Student: The target is a bacterial nucleoid-associated protein of the YbaB/EbfC family.

Target sequence: MFDKLKQLNQIRQLKNELEKESREVEKEGVKVKVNGKMEVLEITLNPELDSLRQGQIIKECINEAMKQIQKAAAEMMFKMQ

Starting minibinder: MSEVIKIIEELIKEIENNSPEEVIKALKKMIKELSKSDEKMAQIFALVLDTYLKNLEMTDDDKDKEETLKNLAKVLKMMLKKLKKNQ

Here is the predicted structure of the unmutated complex.
């Protein structure tokens, strides 16, 4: 019984650690920070970019930050091997 | 461990042969199944797959969905290679 409870607690801790992971991506003065729950935590704009370019860069930063989090999750699994 | 290998093989086939919408549906089912498993590695795998599902659910652009699934397939093939080496 304690061994199964220990395993469940370890999985919960790994989930919490992953969800607290964050990645920040900066392109052309725009910064975006995303966590392991795929929540956007912060966006910093570059007021010198026009609206269309700004939107495109924000999208690219979000996609890249999510990709970095996915890589971190996969690395976590490889370490547990 | 054979449960994780079996699901990896199935998911790779889903990605290669089906639309992103069909793959997302299969992914949801596989995550639920893995989360209920007694195997520690299956539950960890469910956490990894969940990051891809959350990304896909935030993405409306079909091109971005396809890129995400391509990256998932690449990771799955690496995982499969490592897991089969240990057999």
């Amino acid at each position: 019984m304690f061994d199964k409870l220990k395993q469940l607690n370890q999985i919960r801790q790994l989930k919490n650690e992953l969800e607290k992971e964050s990645r920040e991506v900066e392109k052309e003065g725009v910064k975006v920070k995303v966590n392991g729950k795929m929540e956007v935590l912060e966006i910093t704009l570059n007021p010198e970019l026009d609206s269309l370019r700004q939107g495109q860069i924000i999208k690219e930063c979000i996609n890249e930050a999510m990709k970095q989090i996915q890589k971190a999750a996969a690395e976590m699994m490889f370490k547990m091997q | 461990m054979s449960e994780v290998i079996k699901i990896i093989e199935e998911l790779i086939k889903e990605i290669e042969n089906n639309s992103p919408e069909e793959v997302i549906k299969a992914l949801k089912k596989m995550i639920k199944e893995l989360s209920k498993s007694d195997e520690k590695m299956a539950q960890i795998f469910a956490l990894v797959l969940d990051t891809y599902l959350k990304n896909l659910e935030m993405t409306d652009d079909d091109k971005d969905k396809e890129e995400t699934l391509k990256n998932l397939a690449k990771v799955l093939k690496m995982m499969l290679k490592k897991l089969k080496k240990n057999q």

Tutor: All the structures and binding effects here are predicted by computation, not measured in a laboratory.

Student: Is I44T+V48Y+T51F+K54T harmful or helpful to the complex?

Tutor: Very harmful, by prediction, and no reliable pose emerges. In the starting binder, helix 3 sets I44 against the target's I11, L14, M77 and M80, V48 against A73, A74 and M77, T51 against L18, and K54 against K37 and M38. Large rings at 48 and 51 may crowd this face, though the mutations cannot be judged separately.

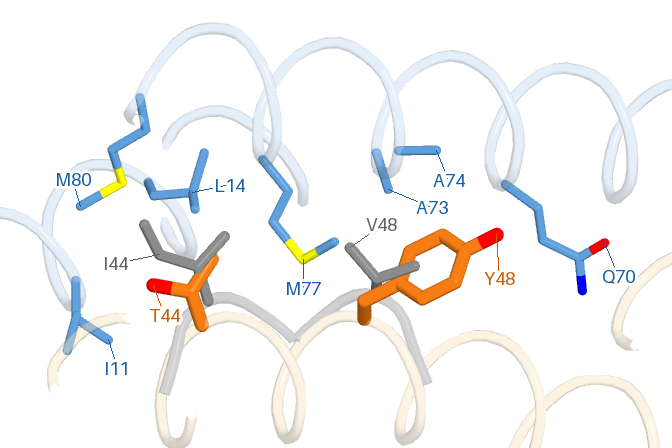
Binder mutations I44T and V48Y near target I11, L14, A73, A74 and M77, with old side chains gray, new ones orange and target residues blue. These views use one predicted model apiece and draw its polar contacts as dashes; the text counts only contacts that most of the models share.

Student: Would you expect K40L to loosen the binder's hold?

Tutor: Yes, the predicted hold loosens. K40 rests on the target's Q7 and hydrogen-bonds to Q10. Leucine touches both and adds I11, but cannot make that bond, which may explain the cost.

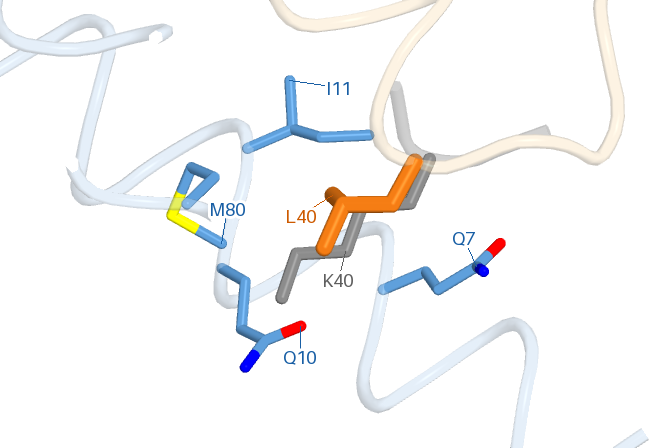
K40L beside target Q7, Q10 and I11.

Student: Relative to the reference, still the starting design, is the K82R variant tighter or looser?

Tutor: Tighter in the prediction, so it becomes the reference. Both side chains lie against the target's F78 from helix 4. Arginine's flat, charged tip may suit an aromatic ring better, but no new contact explains the gain. Binder N55 even loses the target's Q70, and binder D64 its hydrogen bond to N63.

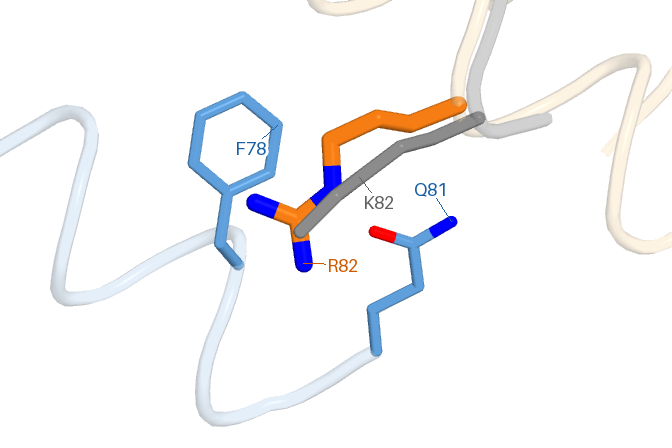
K82R near target F78 and Q81.

Student: Does K40G+Q43V+K54N+N55D lose or gain affinity?

Tutor: It loses a great deal of predicted affinity and has no dependable pose. The original residues meet the target's Q7 and Q10, I11, M38 and M66, respectively. Glycine removes a side chain, and all these replacements favor a helix less, so helix 3 may be weakened.

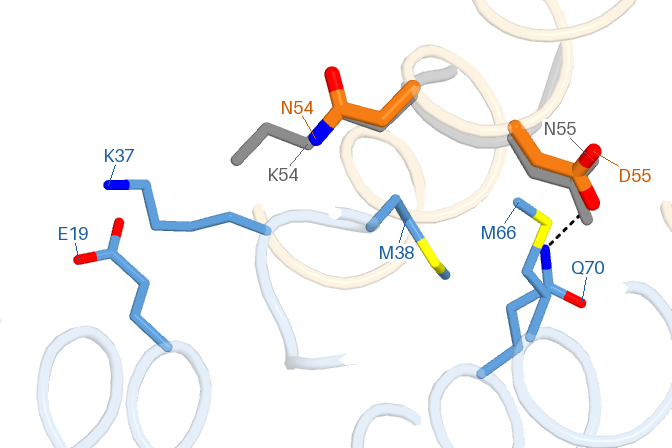
N55D and K54N near target K37, M38, M66 and Q70.

Student: Give a verdict on K40L+I44K+N55H: tighter, looser or the same?

Tutor: Much tighter, as modelled, and this is the new reference. Binder H55 keeps asparagine's contact with the target's M66 and adds hydrogen bonds to N63 and Q70. K44 gives up M80 but still lies along I11, L14 and M77, as lysine's long hydrocarbon stem allows. L40 touches Q7 and Q10. Elsewhere, binder D64 regains its bond to N63, and binder T51 and N71 reach the target's M38 and K67.

Since K40L alone was unfavorable, I infer that the benefit comes from K44, H55 or the combination.

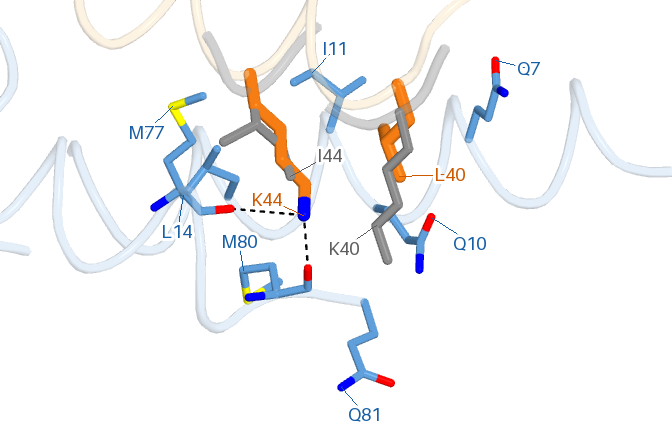
I44K and K40L near target Q7, Q10, I11, L14 and M77.

Student: Does K44E+T51S+Y52M help or harm the complex?

Tutor: It is predicted to do severe harm, leaving the pose uncertain. Glutamate reverses the charge at 44 and offers less hydrocarbon to the target's I11, L14 and M77. Serine drops a methyl group beside the target's M38, and methionine replaces the ring lying on Q70. Any of these could contribute.

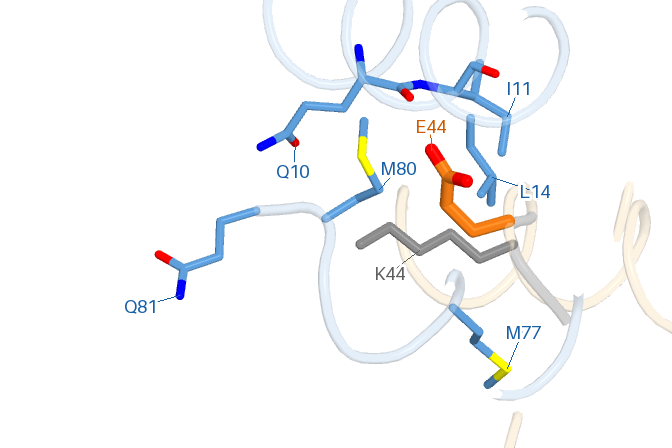
K44E near target I11, L14 and M77, with the variant laid onto the earlier design's pose.

Student: Should L40F+K44S+H55L+D64K loosen the hold?

Tutor: Yes, the computed hold is far looser. F40 spreads over the target's Q10, I11, M80 and Q81, but S44 keeps only M77, and L55 only M66, without histidine's hydrogen bonds. K64 loses aspartate's salt bridge to the target's K59 and its bond to N63. The extra packing at 40 apparently cannot offset these losses.

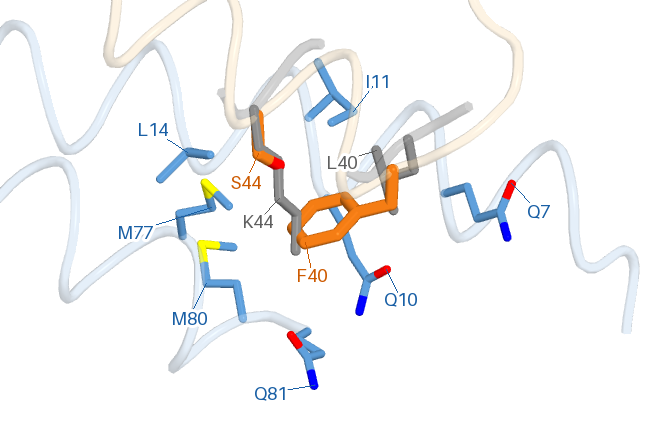
L40F and K44S near target Q10, I11, M77, M80 and Q81.

Student: Is K44F a tighter or a looser binder than the reference?

Tutor: Looser, according to the prediction. Phenylalanine keeps the target's L14 and M77 and adds M76 and M80, but leaves I11. The pose shifts, pulling binder M41, L47 and V48 off the target's M77, L14 and A74, respectively. Even in these nonpolar surroundings, a rigid ring seems to fit less well than a flexible chain.

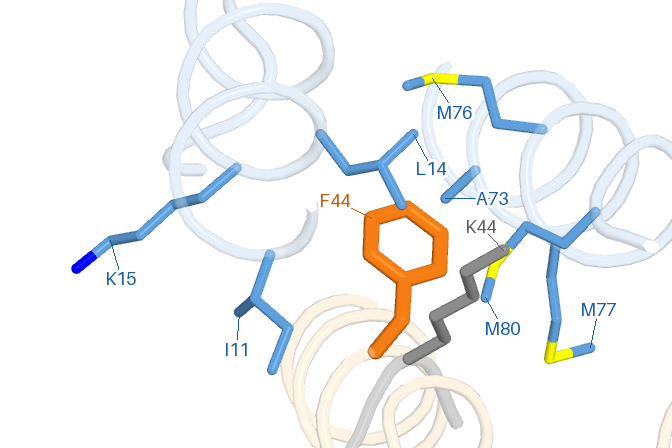
K44F among target I11, L14, M76, M77 and M80.

Student: Is affinity gained or lost with Q43A+D64E+M79F+L83K?

Tutor: Predicted affinity is lost. A43 still touches the target's I11, while E64 swaps the salt bridge with K59 for one with K67. F79 keeps M77 and F78 but loses A74, and K83 gives up leucine's contact with F78. Poorer coverage of that nonpolar patch is one plausible cause.

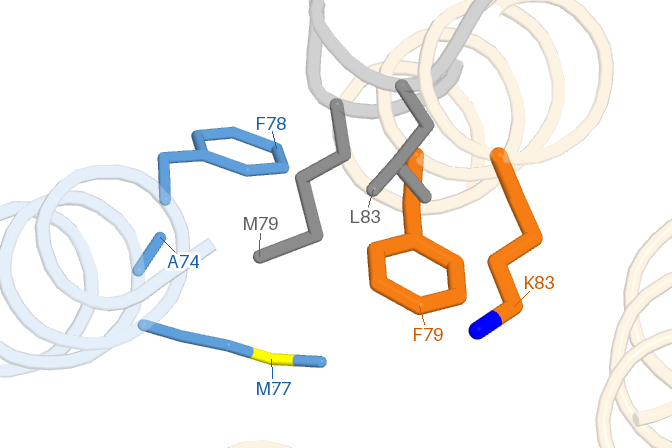
M79F and L83K near target A74, M77 and F78.

Student: What is the verdict on L47I?

Tutor: About the same predicted binding, so L47 stays. Both isomers sit against the target's I11, L14 and K15, suggesting that this spot tolerates either branching pattern.

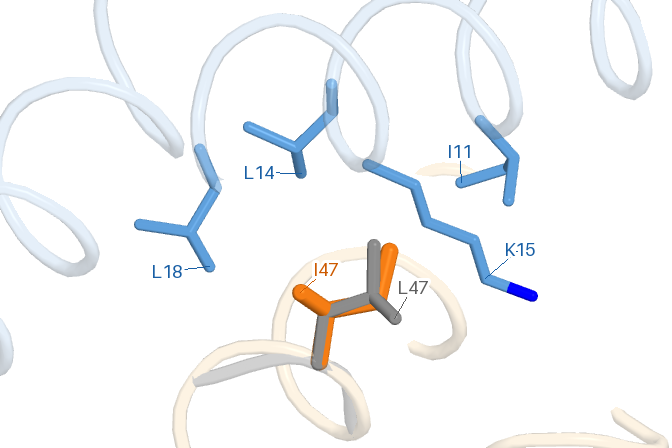
L47I beside target I11, L14, K15 and L18.

Student: Is L40N+Y52I+N71Y helpful or harmful?

Tutor: Strongly harmful in the model. N40 keeps the target's Q7 but loses Q10, I52 still meets Q70, and Y71 moves from K67 to Q70. Binder T51 also loses its contact with the target's M38 and a backbone hydrogen bond with Q70. Rearranging the side chains around Q70 may unsettle the middle of helix 3.

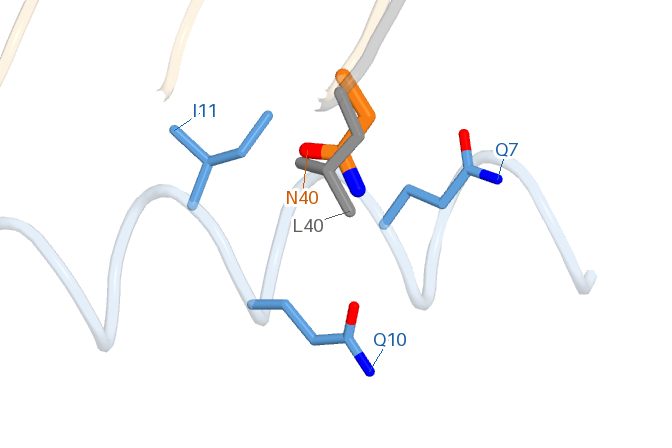
L40N near target Q7, Q10 and I11.

Student: Would you expect M41F to weaken the grip?

Tutor: Yes, the predicted grip is much weaker. The ring keeps methionine's contact with the target's M77 and adds Q81. Farther off, however, binder D64 loses its salt bridge to K59, and binder N71 and M79 lose the target's K67 and A74. Perhaps the stiffer side chain changes how helix 4 sits.

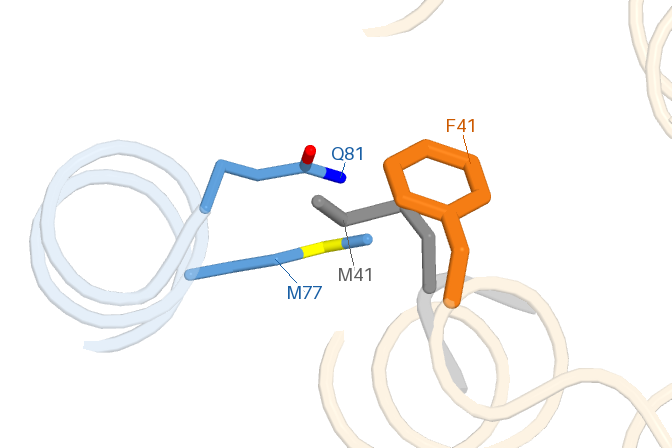
M41F beside target M77 and Q81.

Student: Does D64L+N71W+M79N bind more tightly or more loosely than the reference?

Tutor: More loosely, by prediction. L64 touches the target's N63 but can neither hydrogen-bond to it nor pair with K59. W71 leaves K67 and only grazes Q70. The shorter, polar N79 keeps F78 but loses A74 and M77, and binder L83 slips off F78. Helix 4 appears to lose support at both ends.

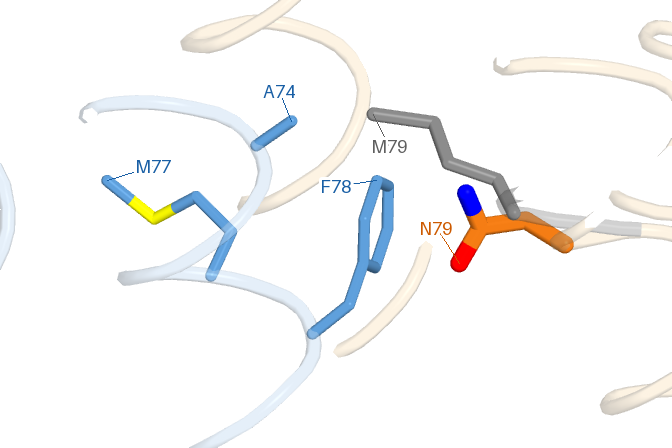
M79N near target A74, M77 and F78.

Student: Does M58E+M79R+R82K gain or lose affinity?

Tutor: Neither; computed affinity roughly matches the reference, which stays. E58 still lies on the target's M66, while R79 retains only F78. K82 loses both F78 and the salt bridge to the target's E75 that arginine makes in this reference. Binder M41 and F45 move from M77 to F78, which might compensate, but the contacts do not really explain the tie.

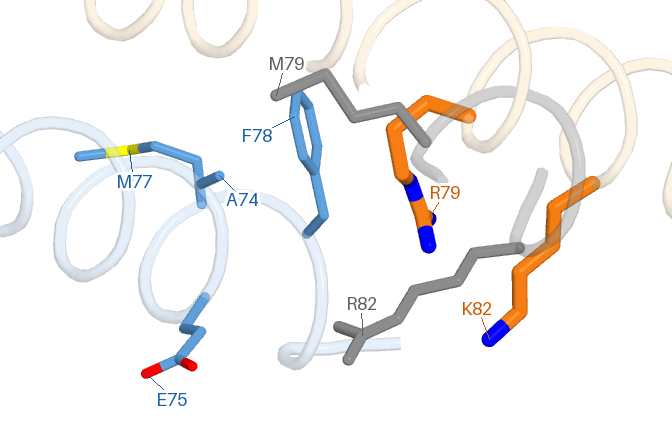
M79R and R82K near target A74, E75, M77 and F78.

Student: And E39D: tighter, looser or the same?

Tutor: Essentially the same in the prediction, so E39 is kept. Neither acid makes a lasting contact with the target from this binder loop, and the charge is unchanged.

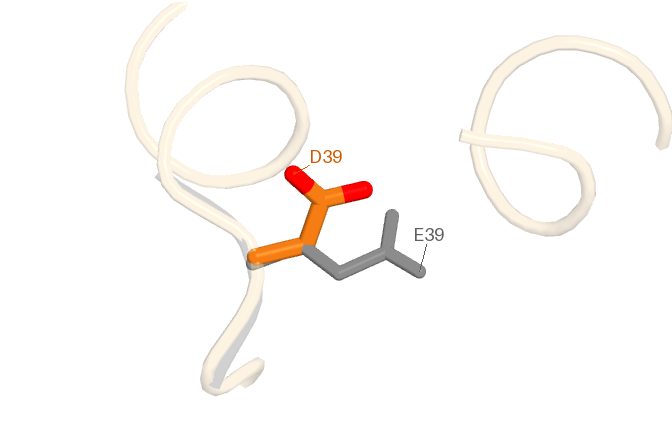
E39D, with no target residue close enough to be drawn.

Student: Does the complex benefit or suffer from H55F+D61N+D64L+R82V?

Tutor: It is predicted to suffer greatly. F55 rests against the target's N63, M66 and Q70 but cannot make histidine's hydrogen bonds. N61 and L64 remove the salt bridges to K59, and V82 keeps F78 but loses E75. Binder E67 picks up a bridge to the target's K67, yet the combined loss of polar partners probably outweighs it.

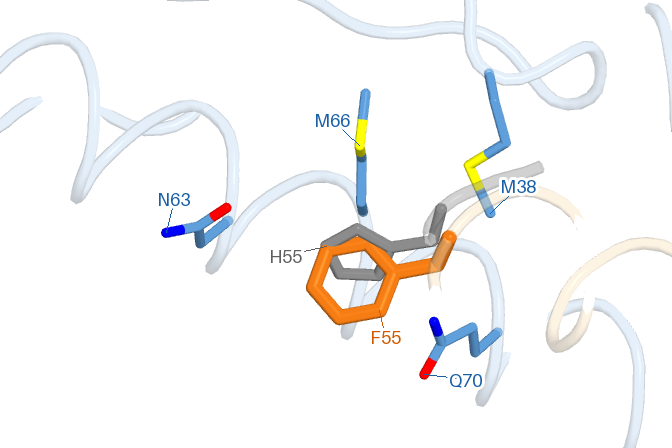
H55F among target M38, N63, M66 and Q70.

Student: Would V4A+F45L+T68I+M79I loosen the hold?

Tutor: No, the modelled hold tightens, and this variant becomes the reference. V4 and T68 only brush the target's M77 and Q70, and their replacements have no stable contact. L45 keeps M77, I79 keeps M77 and F78 but loses A74, and binder M41 gains F78. Compact aliphatic side chains may fit this patch better, though no single mutation can be credited. The gain comes despite binder D61 losing its bridge to K59 and D64 its bond to N63.

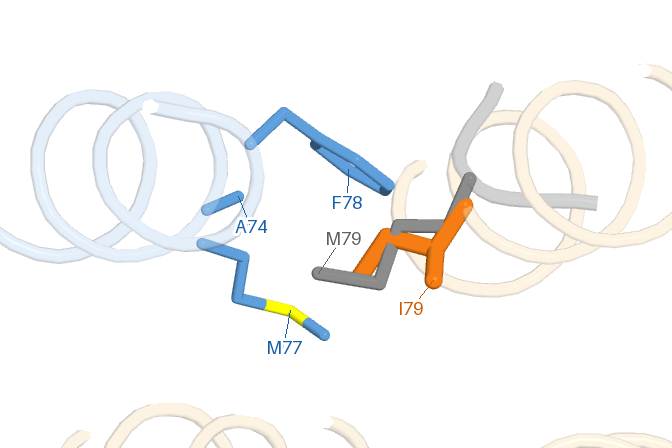
M79I beside target A74, M77 and F78.

Student: Which design is best overall?

Tutor: That one, which carries V4A+K40L+I44K+F45L+N55H+T68I+M79I+K82R. It has a confidently modelled interface and is predicted to bind far better than the start.

Final sequence: MSEAIKIIEELIKEIENNSPEEVIKALKKMIKELSKSDELMAQKLALVLDTYLKHLEMTDDDKDKEEILKNLAKVLKMILKRLKKNQ

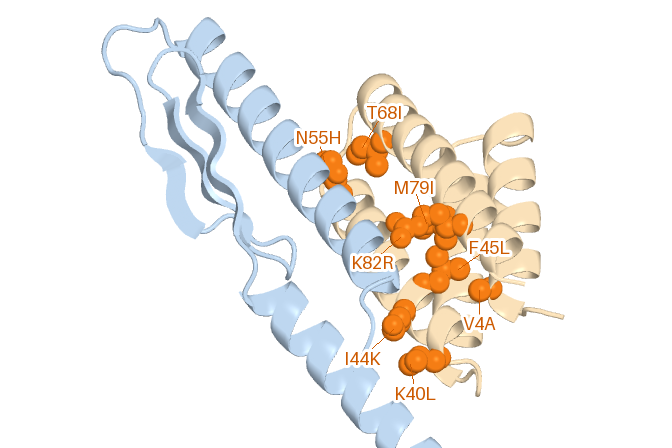
The final complex, with the target pale blue, the binder pale orange and side chains that differ from the start as orange spheres.

Student: So what does this target want from a binder?

Tutor: The predictions favor largely aliphatic coverage of the target's I11, L14, A73, A74, M77 and F78. Binder M41, L45, V48, I79 and L83 supply it, along with leucine or isoleucine at 47. Position 44 does best in designs with lysine, whose stem packs and which, in the final model, hydrogen-bonds to the backbone of the target's M77. Arginine is favored at 82, beside F78.

Around that core, they favor polar partners: binder H55 for the target's N63 and Q70, D64 for K59, and D38 for K4, although D38 is never varied. Binder T51 and Y52 are retained beside Q70.

They disfavor phenylalanine at 41 or 44, and leucine at 40 as a lone change. With less certainty, because these come in combinations, they argue against short or acidic residues at 44, nonpolar ones at 55, and losing the aspartate at 64.